Tuning a nanobody against a polyketide cyclase

The target is a polyketide cyclase from Gammaproteobacteria. Its binding site combines helix, strand and loop residues, mostly hydrophobic, with a few polar and charged side chains among them.

Target sequence: MLVFEHDFEVSALVVWRVIGTPNRVDWVPGVESCDLDGNVRTLDLPGAGTIQERIVTLDSEAYRLVYQCISSPMPLEHHEASMQLMVIAPNRCQLRWQAEIRPTAFEPFLQDSMQGALQQLLEVVAKEAASVTD

Starting nanobody: QVQLVESGGGMVQPGGSLRLSCAASGFKISKYLMSWVRRAPGKGPEWVSYIVGDDGSTDYADSVKGRFTISRDNAKNTLYLQMNSLKPEDTALYYCARFIFSPLSALASIWGQGTQVTVSS

Predicted structure:
């Protein structure tokens, strides 16, 4: 199981506007667009076709998102991920981002992609925070 | 610049063999999950096989298991697909792919232009 944790020096609401919007993918490297229909999002990747993911949990009161890949061009046996924000202070929160994937041979590749995306998320959250200042 | 160039396709009779090659440039295939994907006429892409860059483990689609073998030569930066006991249903455009996992487990991939395999009498 992969686990990433990061402390943001912004409110949980600011971070949640980015990660708590399931079809918002400007922070996700390699994804061109995302359409959400009900609880299934369809991700468009240039040259790779489309991938579908089910939003299992979207709880904006608890700051919790759980999602599963349900269709991809690769033979995934299992994938489930969660993003959880924990409020530390009015302008500080912690993200815990977890993922499980099978076959486990895929874990190092998913780990690398999640680490890269975390860096882009920091940049997008910083821009989001700047745009909401009074 | 990342580039994948497939070769080795052609016309072959049922029961015959072909060996496909995929020359990679701009990256080391030993660092990535590399795959063969095929597209038959009128159908969407079908995954055929993968090889894990780290430990060299492989897997195959049920339709080709026992007949096809994926391999690589890291020194030549080249991926191979040995195809034996070919059937008419193996007729397709075969692509080499480098797969990169999205953080959402959506795969981003880079494809070559493909090499045609035609199995007919």
């Amino acid at each position: 199981m992969l686990v990433f944790e990061h402390d943001f020096e912004v409110s949980a609401l600011v971070v949640w506007r980015v990660i708590g919007t399931p079809n918002r993918v400007d922070w996700v490297p390699g994804v061109e667009s995302c359409d959400l229909d009900g609880n299934v999002r369809t991700l468009d990747l240039p040259g790779a076709g489309t991938i579908q993911e089910r939003i299992v949990t979207l709880d904006s009161e608890a700051y919790r998102l759980v999602y599963q890949c349900i269709s991809s061009p690769m033979p995934l046996e299992h994938h489930e991920a969660s993003m959880q924000l924990m409020v530390i202070a009015p302008n500080r929160c912690q993200l815990r981002w977890q993922a499980e994937i099978r076959p486990t041979a895929f874990e190092p590749f998913l780990q690398d992609s999640m680490q890269g995306a975390l860096q882009q998320l920091l940049e997008v959250v910083a821009k989001e925070a700047a745009s909401v200042t009074d | 610049q990342v580039q994948l160039v497939e070769s080795g396709g052609g016309m072959v009779q049922p029961g015959g063999s072909l060996r496909l090659s995929c020359a990679a440039s701009g990256f080391k295939i030993s660092k990535y999950l590399m795959s063969w994907v095929r597209r038959a006429p009128g159908k969407g892409p079908e995954w055929v096989s993968y090889i894990v860059g780290d430990d060299g483990s492989t897997d195959y689609a049920d339709s080709v298991k026992g007949r096809f073998t994926i391999s690589r030569d890291n020194a030549k930066n080249t991926l191979y697909l040995q195809m034996n006991s070919l059937k008419p249903e193996d007729t397709a455009l075969y692509y080499c792919a480098r797969f990169i996992f999205s953080p959402l487990s959506a795969l981003a991939s880079i494809w070559g232009q493909g090499t045609q395999v035609t199995v007919s009498s």

All structures and outcomes here are model predictions, untested by experiment. Numbering runs sequentially along each chain, without an antibody scheme.

Initially, the nanobody's third binding loop, CDR3, makes most of the contacts. Its Phe101 lies against target Ile101, Phe106, Phe109 and Leu110, while its Leu104 meets target Trp27, Val28, Arg41 and Tyr67. Each trial changes the working design, meaning the best nanobody so far, and is compared with it.

1. Q: How do K31Y, Y50L, F101R and L104F rate for binding? A: Harmful, the prediction says. No reliable pose emerges. Putting charged arginine where binder Phe101 met hydrophobic side chains is a plausible cause, but the changes cannot be separated.

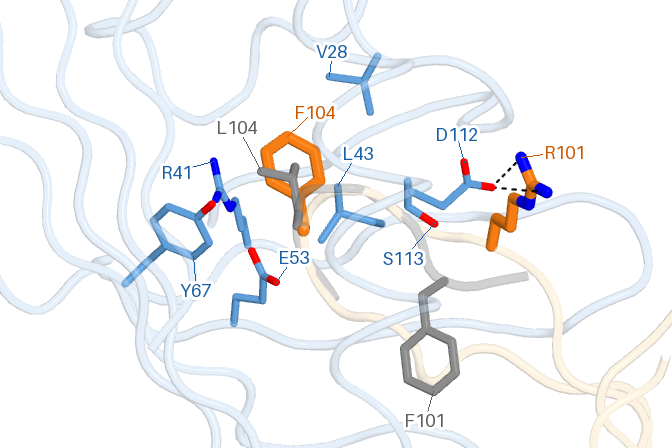
L104F and F101R near target Val28, Tyr67 and Ser113, with old side chains gray, new ones orange and target residues blue. Here and below, any dashes link polar atoms that lie close in one sampled model; some don't hold up in repeat predictions, and the text doesn't count them.

2. Q: Should Y50L and S102L go into affinity maturation? A: No; they are predicted to undermine binding. Binder Tyr50, in CDR2, rested on target Pro75 and Phe106, and binder Ser102 made a backbone hydrogen bond to target Ser113. Leucines may fit these spots poorly, though their placement is uncertain.

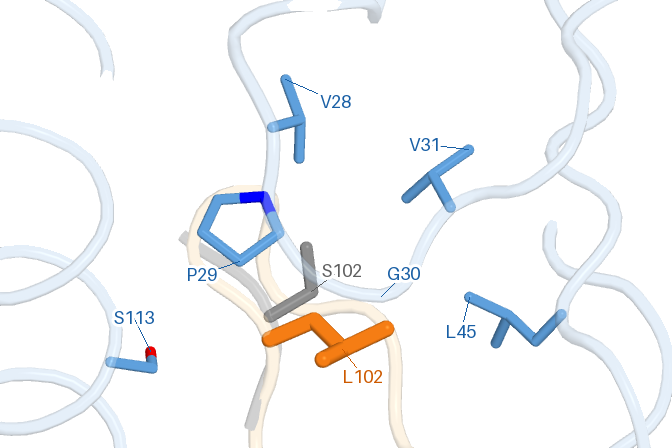
S102L beside target Val28, Leu45 and Ser113.

3. Q: What are K31S, F101Y, L104I and A108R likely to do to binding? A: Diminish it, by the model's estimate. Arginine brings bulk and charge where binder Ala108 touched target Leu45, and tyrosine adds a hydroxyl to an oily contact. Without a dependable pose, both are only suspects.

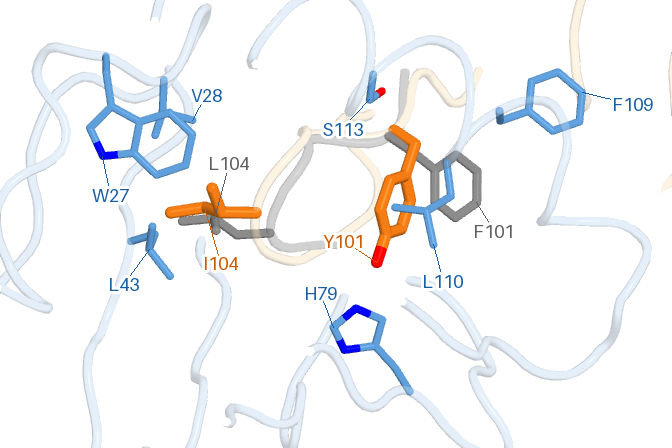
L104I and F101Y among target Trp27, Val28, Phe109 and Leu110.

4. Q: How do L33E, V52L, G53L and S102K rate? A: Most likely harmful to modelled binding. Binder Leu33, in CDR1, lay against target Met74, Phe106 and Phe109, where glutamate's charge could be costly to bury. The model settles on no clear arrangement.

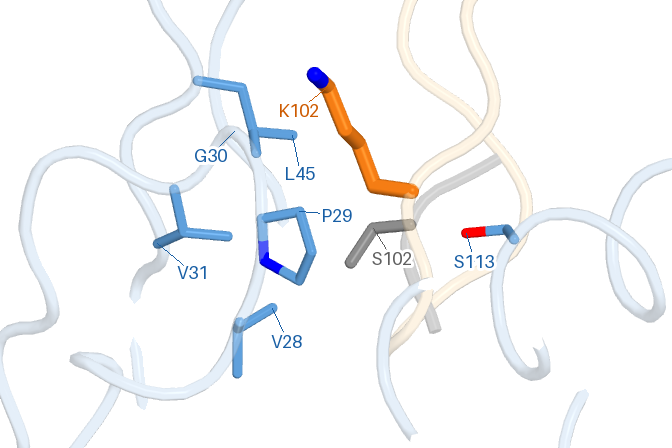
S102K near target Pro29, Val31 and Ser113.

5. Q: Do L33R and Y50F belong in affinity maturation? A: No; computed binding weakens, and the pose is uncertain. Both charges at binder position 33 have now accompanied losses, consistent with its hydrophobic surroundings, although removing binder Tyr50's hydroxyl could also matter.

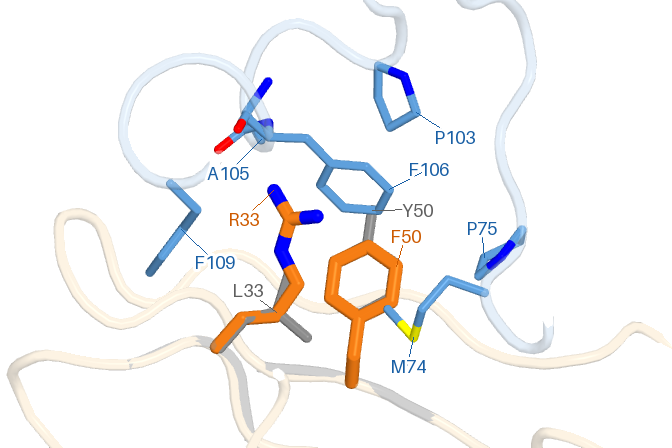
L33R and Y50F laid onto the earlier design's pose, near target Met74, Pro75 and Phe106.

6. Q: What might L104F and S105K do to binding? A: They are predicted to diminish it. Binder Ser105 hydrogen-bonded to Glu53 on a target strand. Lysine could in principle pair with that acid, but no trustworthy pose supports this, and two larger neighbours may crowd the loop.

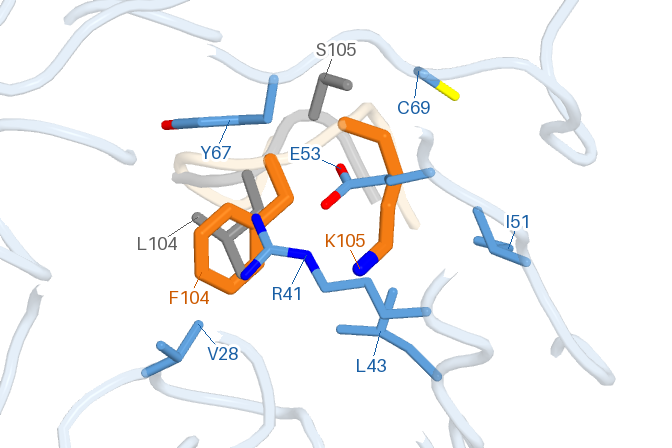
L104F and S105K with target Arg41, Glu53 and Tyr67.

7. Q: How do V52F and S109W rate? A: Neutral for predicted binding, so neither is kept. Binder Phe52 retains target Phe109 and adds Ala105, while binder Trp109 reaches target Pro73 and Met74. Binder Ser102 loses its backbone hydrogen bond to target Ser113, perhaps offsetting the added packing.

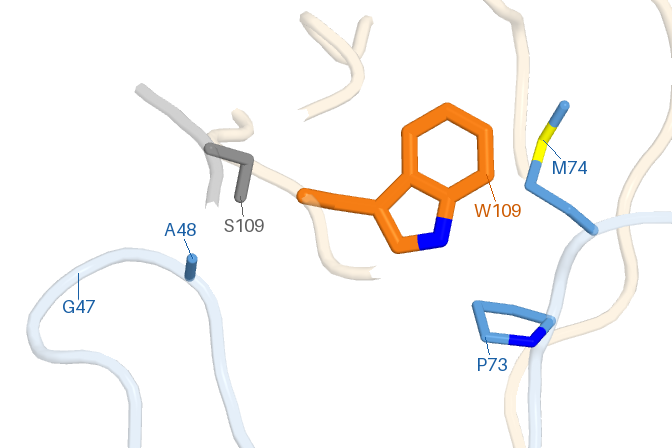
S109W with target Gly47, Ala48, Pro73 and Met74.

8. Q: Should S102Y, P103L, L104R and A106F go forward? A: No; they are expected to undermine binding. Binder Pro103 nestled among target Val28, Trp97, Ser113 and Ala117. Enlarging it and three nearby residues may overfill the site, though the new contacts cannot be assigned reliably.

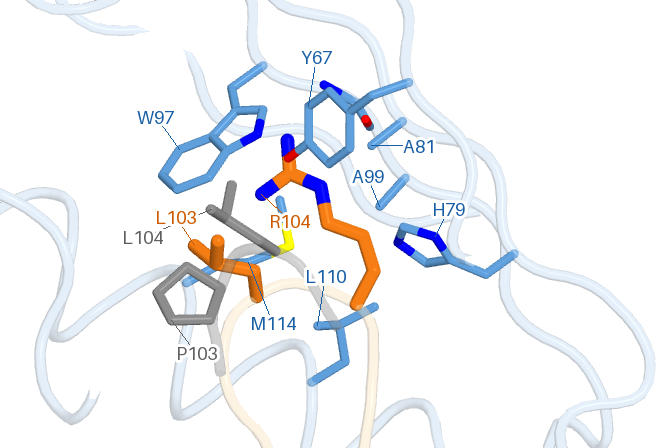
L104R and P103L laid onto the earlier design's pose, near target Tyr67, Trp97 and Met114.

9. Q: What are F99L and S109A likely to do? A: Enhance binding, the model predicts, and both enter the working design. Binder Leu99 keeps phenylalanine's contact with target Met74. Where serine only grazed a target loop, binder Ala109 forms a backbone-to-backbone hydrogen bond with its Ala48. Smaller side chains may let CDR3 settle differently, although binder Ser102 loses its bond to target Ser113.

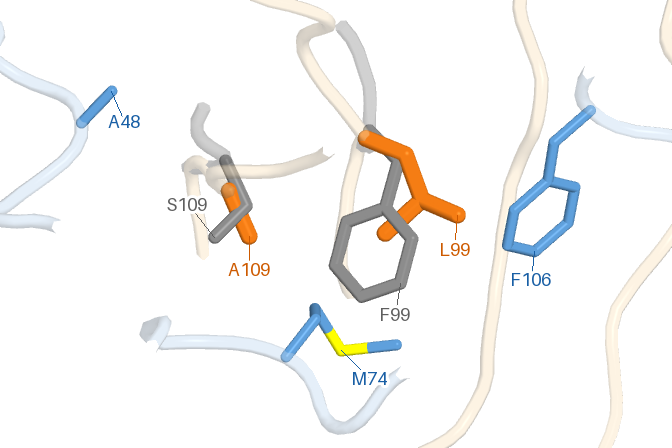
S109A and F99L near target Ala48, Met74 and Phe106, with the old binder laid onto the new pose.

10. Q: How do S102K and L104I rate? A: Harmful to predicted binding. Binder Lys102 gains a hydrogen bond to target Pro29's backbone, and binder Ile104 adds target Arg41, Leu43 and Tyr67. However, the new bond to target Ala48 disappears, along with packing on Ala48 and Leu76. Those losses may outweigh the gains.

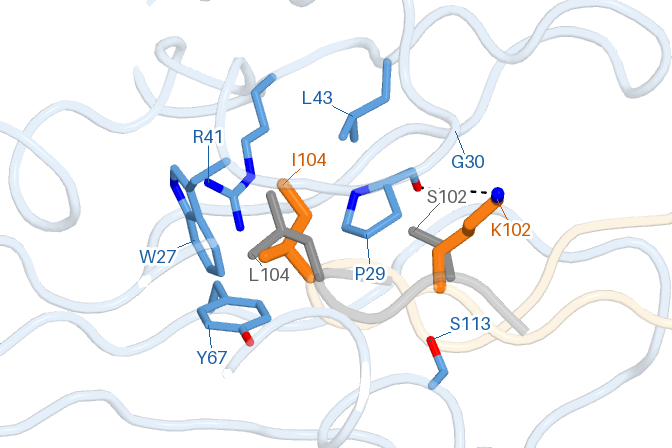
L104I and S102K among target Pro29, Arg41, Leu43 and Tyr67.

11. Q: Should K28T, I29V, P103A and A106G go into affinity maturation? A: Optional; modelled binding seems unaffected, and the working design stays. The two CDR1 positions make no lasting target contact. Binder Ala103 keeps only target Ser113, and binder Gly106 gives up target Leu76 and His79. Neighbours may compensate, as binder Leu104 picks up target Tyr67.

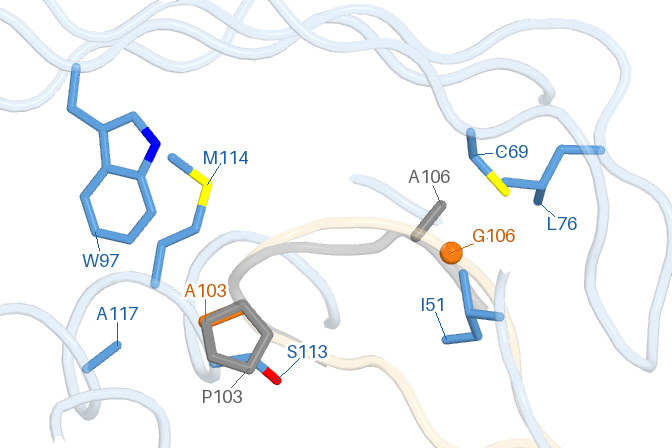
P103A and A106G with target Leu76, Trp97 and Ser113.

12. Q: What are F101L and P103L likely to do? A: Diminish predicted binding sharply, leaving no credible pose. Both replacements are hydrophobic, so shape may be the trouble: branched leucine might fit poorly against target Phe106 and Phe109, or in proline's place beside target Trp97.

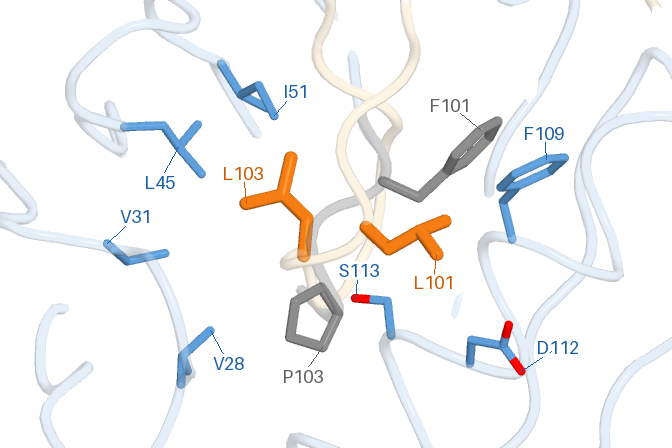
P103L and F101L near target Val28, Phe109 and Ser113.

13. Q: How do F101M and A106G rate? A: Highly beneficial to computed binding, and both are kept. Binder Met101 preserves phenylalanine's hydrophobic partners and its backbone bond to target Ser113. Binder Gly106 sheds alanine's packing, while binder Tyr50 gains a hydrogen bond to target Ala105's backbone. Flexible methionine and tiny glycine may help the nanobody seat itself, but neither is tested alone.

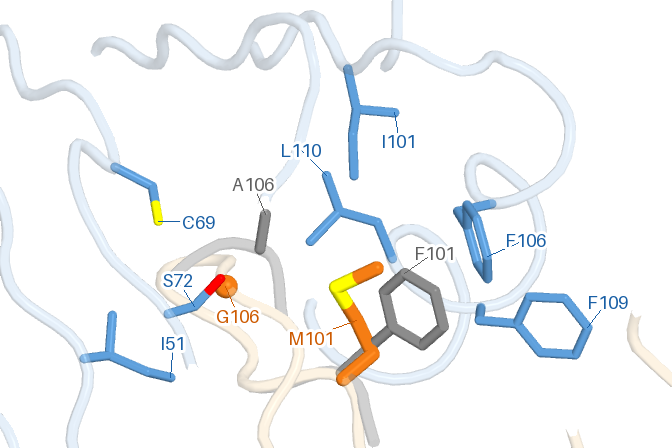
F101M and A106G among target Ile51, Phe106, Phe109 and Leu110.

14. Q: Should Y50F, L104Y, S105R and I110A go forward? A: No; they are predicted to undermine binding severely. Binder Phe50 loses the hydrogen bond to target Ala105, and binder Ala110 loosens the contact with target Ala48. Binder Arg105 forms a salt bridge with target Glu53 but also approaches target Arg41, which may repel it. Binder Tyr104 trades target Leu43 for Trp97 and Ala117.

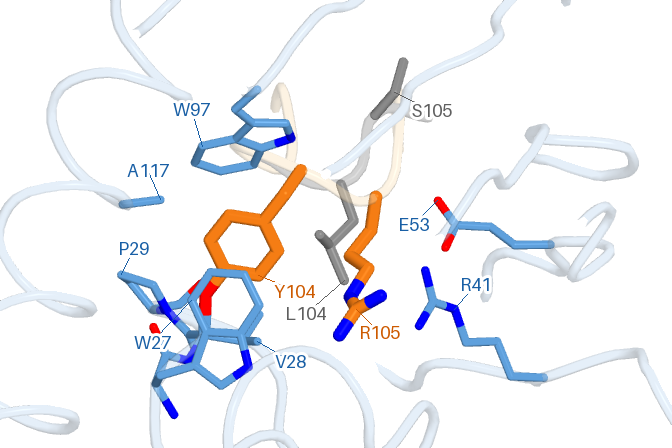
L104Y and S105R with target Trp27, Arg41, Glu53 and Trp97.

15. Q: What might M101Y and G106W do to binding? A: Greatly diminish it, in the model. Binder Gly106 sat close to target Ile51, Cys69, Ser72 and Leu76, where tryptophan may not fit. Tyrosine may also suit methionine's oily patch poorly, but no firm pose confirms either idea.

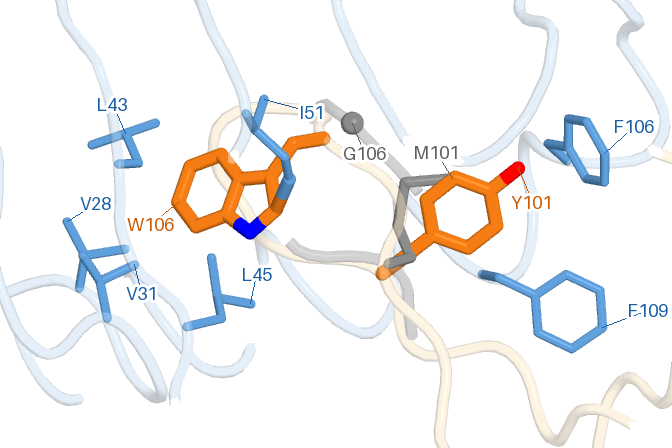
G106W and M101Y near target Leu45, Ile51, Phe106 and Phe109.

16. Q: How do S102N, S105G, L107M and A108G rate? A: Beneficial to predicted binding, and all join the working design. Binder Asn102 now rests against target Ile51. Binder Met107 keeps leucine's backbone bonds to target Ser72 and Met74. The glycines surrender contacts, including a hydrogen bond to target His79, but may give the loop room to fit.

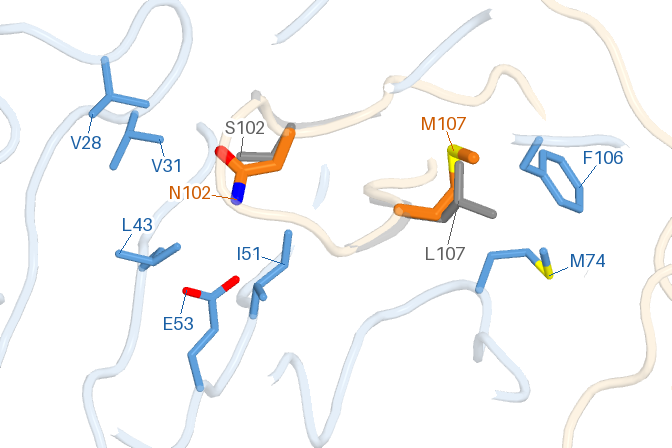
L107M and S102N with target Ile51, Met74 and Phe106.

17. Q: Do P103Y and L104R belong in affinity maturation? A: No; expected binding falls steeply. Binder Tyr103 touches more of the target than proline did, and binder Arg104 hydrogen-bonds to the backbones of target Pro22 and Arg24. Yet the arginine abandons leucine's packing on target Trp27 and Val28 and sits near positive Arg41, which may cost more than the new bonds return.

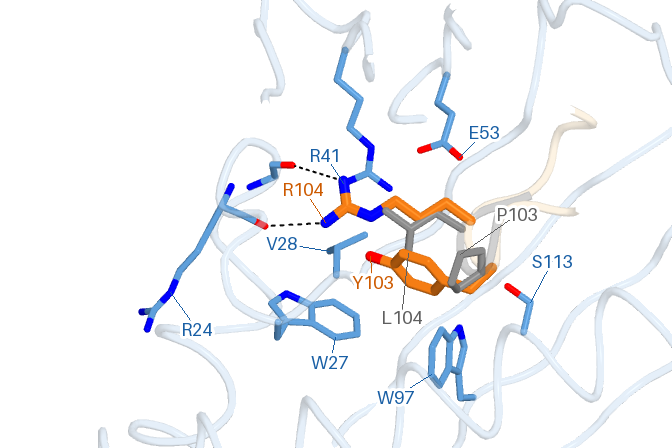
L104R and P103Y among target Pro22, Arg24, Arg41 and Trp97.

18. Q: What are N102S and L104Q likely to do? A: Diminish modelled binding greatly. Binder Ser102 only brushes target Ile51, while binder Gln104 hydrogen-bonds to target Tyr67 but loses Trp27. A polar amide may be a poor substitute for leucine in this largely hydrophobic spot.

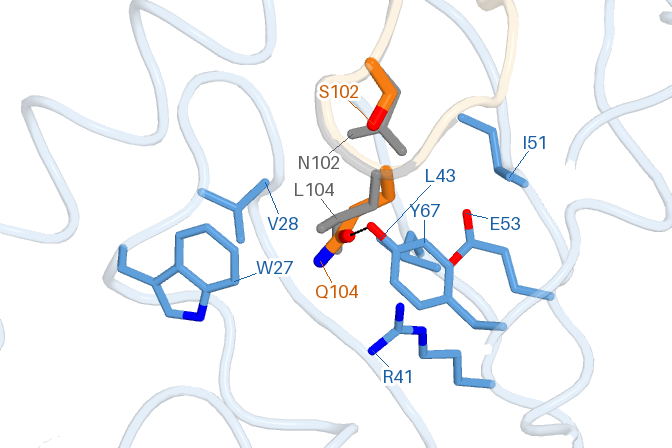
L104Q and N102S near target Trp27, Ile51 and Tyr67.

The best design overall comes from trial 16 and is predicted to bind far better than the start. It carries F99L, F101M, S102N, S105G, A106G, L107M, A108G and S109A, all in CDR3.

Final nanobody: QVQLVESGGGMVQPGGSLRLSCAASGFKISKYLMSWVRRAPGKGPEWVSYIVGDDGSTDYADSVKGRFTISRDNAKNTLYLQMNSLKPEDTALYYCARLIMNPLGGMGAIWGQGTQVTVSS

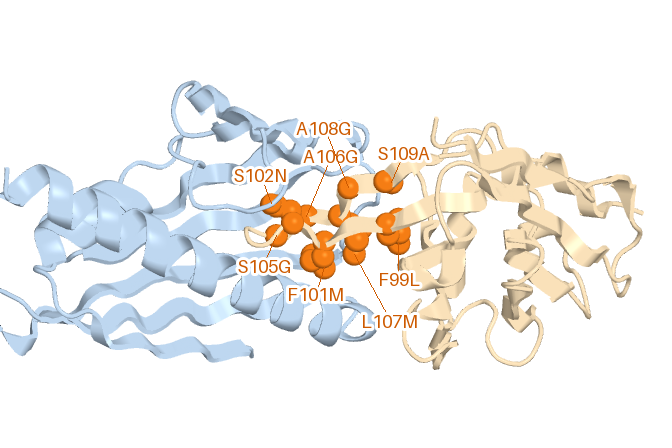
The final complex, with the target pale blue, the binder pale orange and side chains that differ from the start as orange spheres.

What does this target want? The predictions favor a CDR3 that mixes moderately sized hydrophobic side chains with very small ones. Binder Met101 covers target Ile101, Phe109 and Leu110; binder Pro103 meets target Val28 and Ala117; and binder Leu104 sits among target Trp27, Val28, Leu43 and Tyr67. Binder Leu99 and Met107, with framework Trp47 and Trp111, gather around target Met74.

They also favor asparagine at binder position 102, glycines at 105, 106 and 108, and hydrogen bonds from binder Tyr50, Met107 and Ala109 to the target's backbone. Because changes always come in groups, each single preference remains an inference.

The predictions argue against charge at binder positions 33, 101, 102, 104, 105 and 108, and against bulky residues at 102, 103 and 106. Every trial replacing binder Leu104 or Tyr50 fares worse, even when new contacts appear, so both look worth keeping.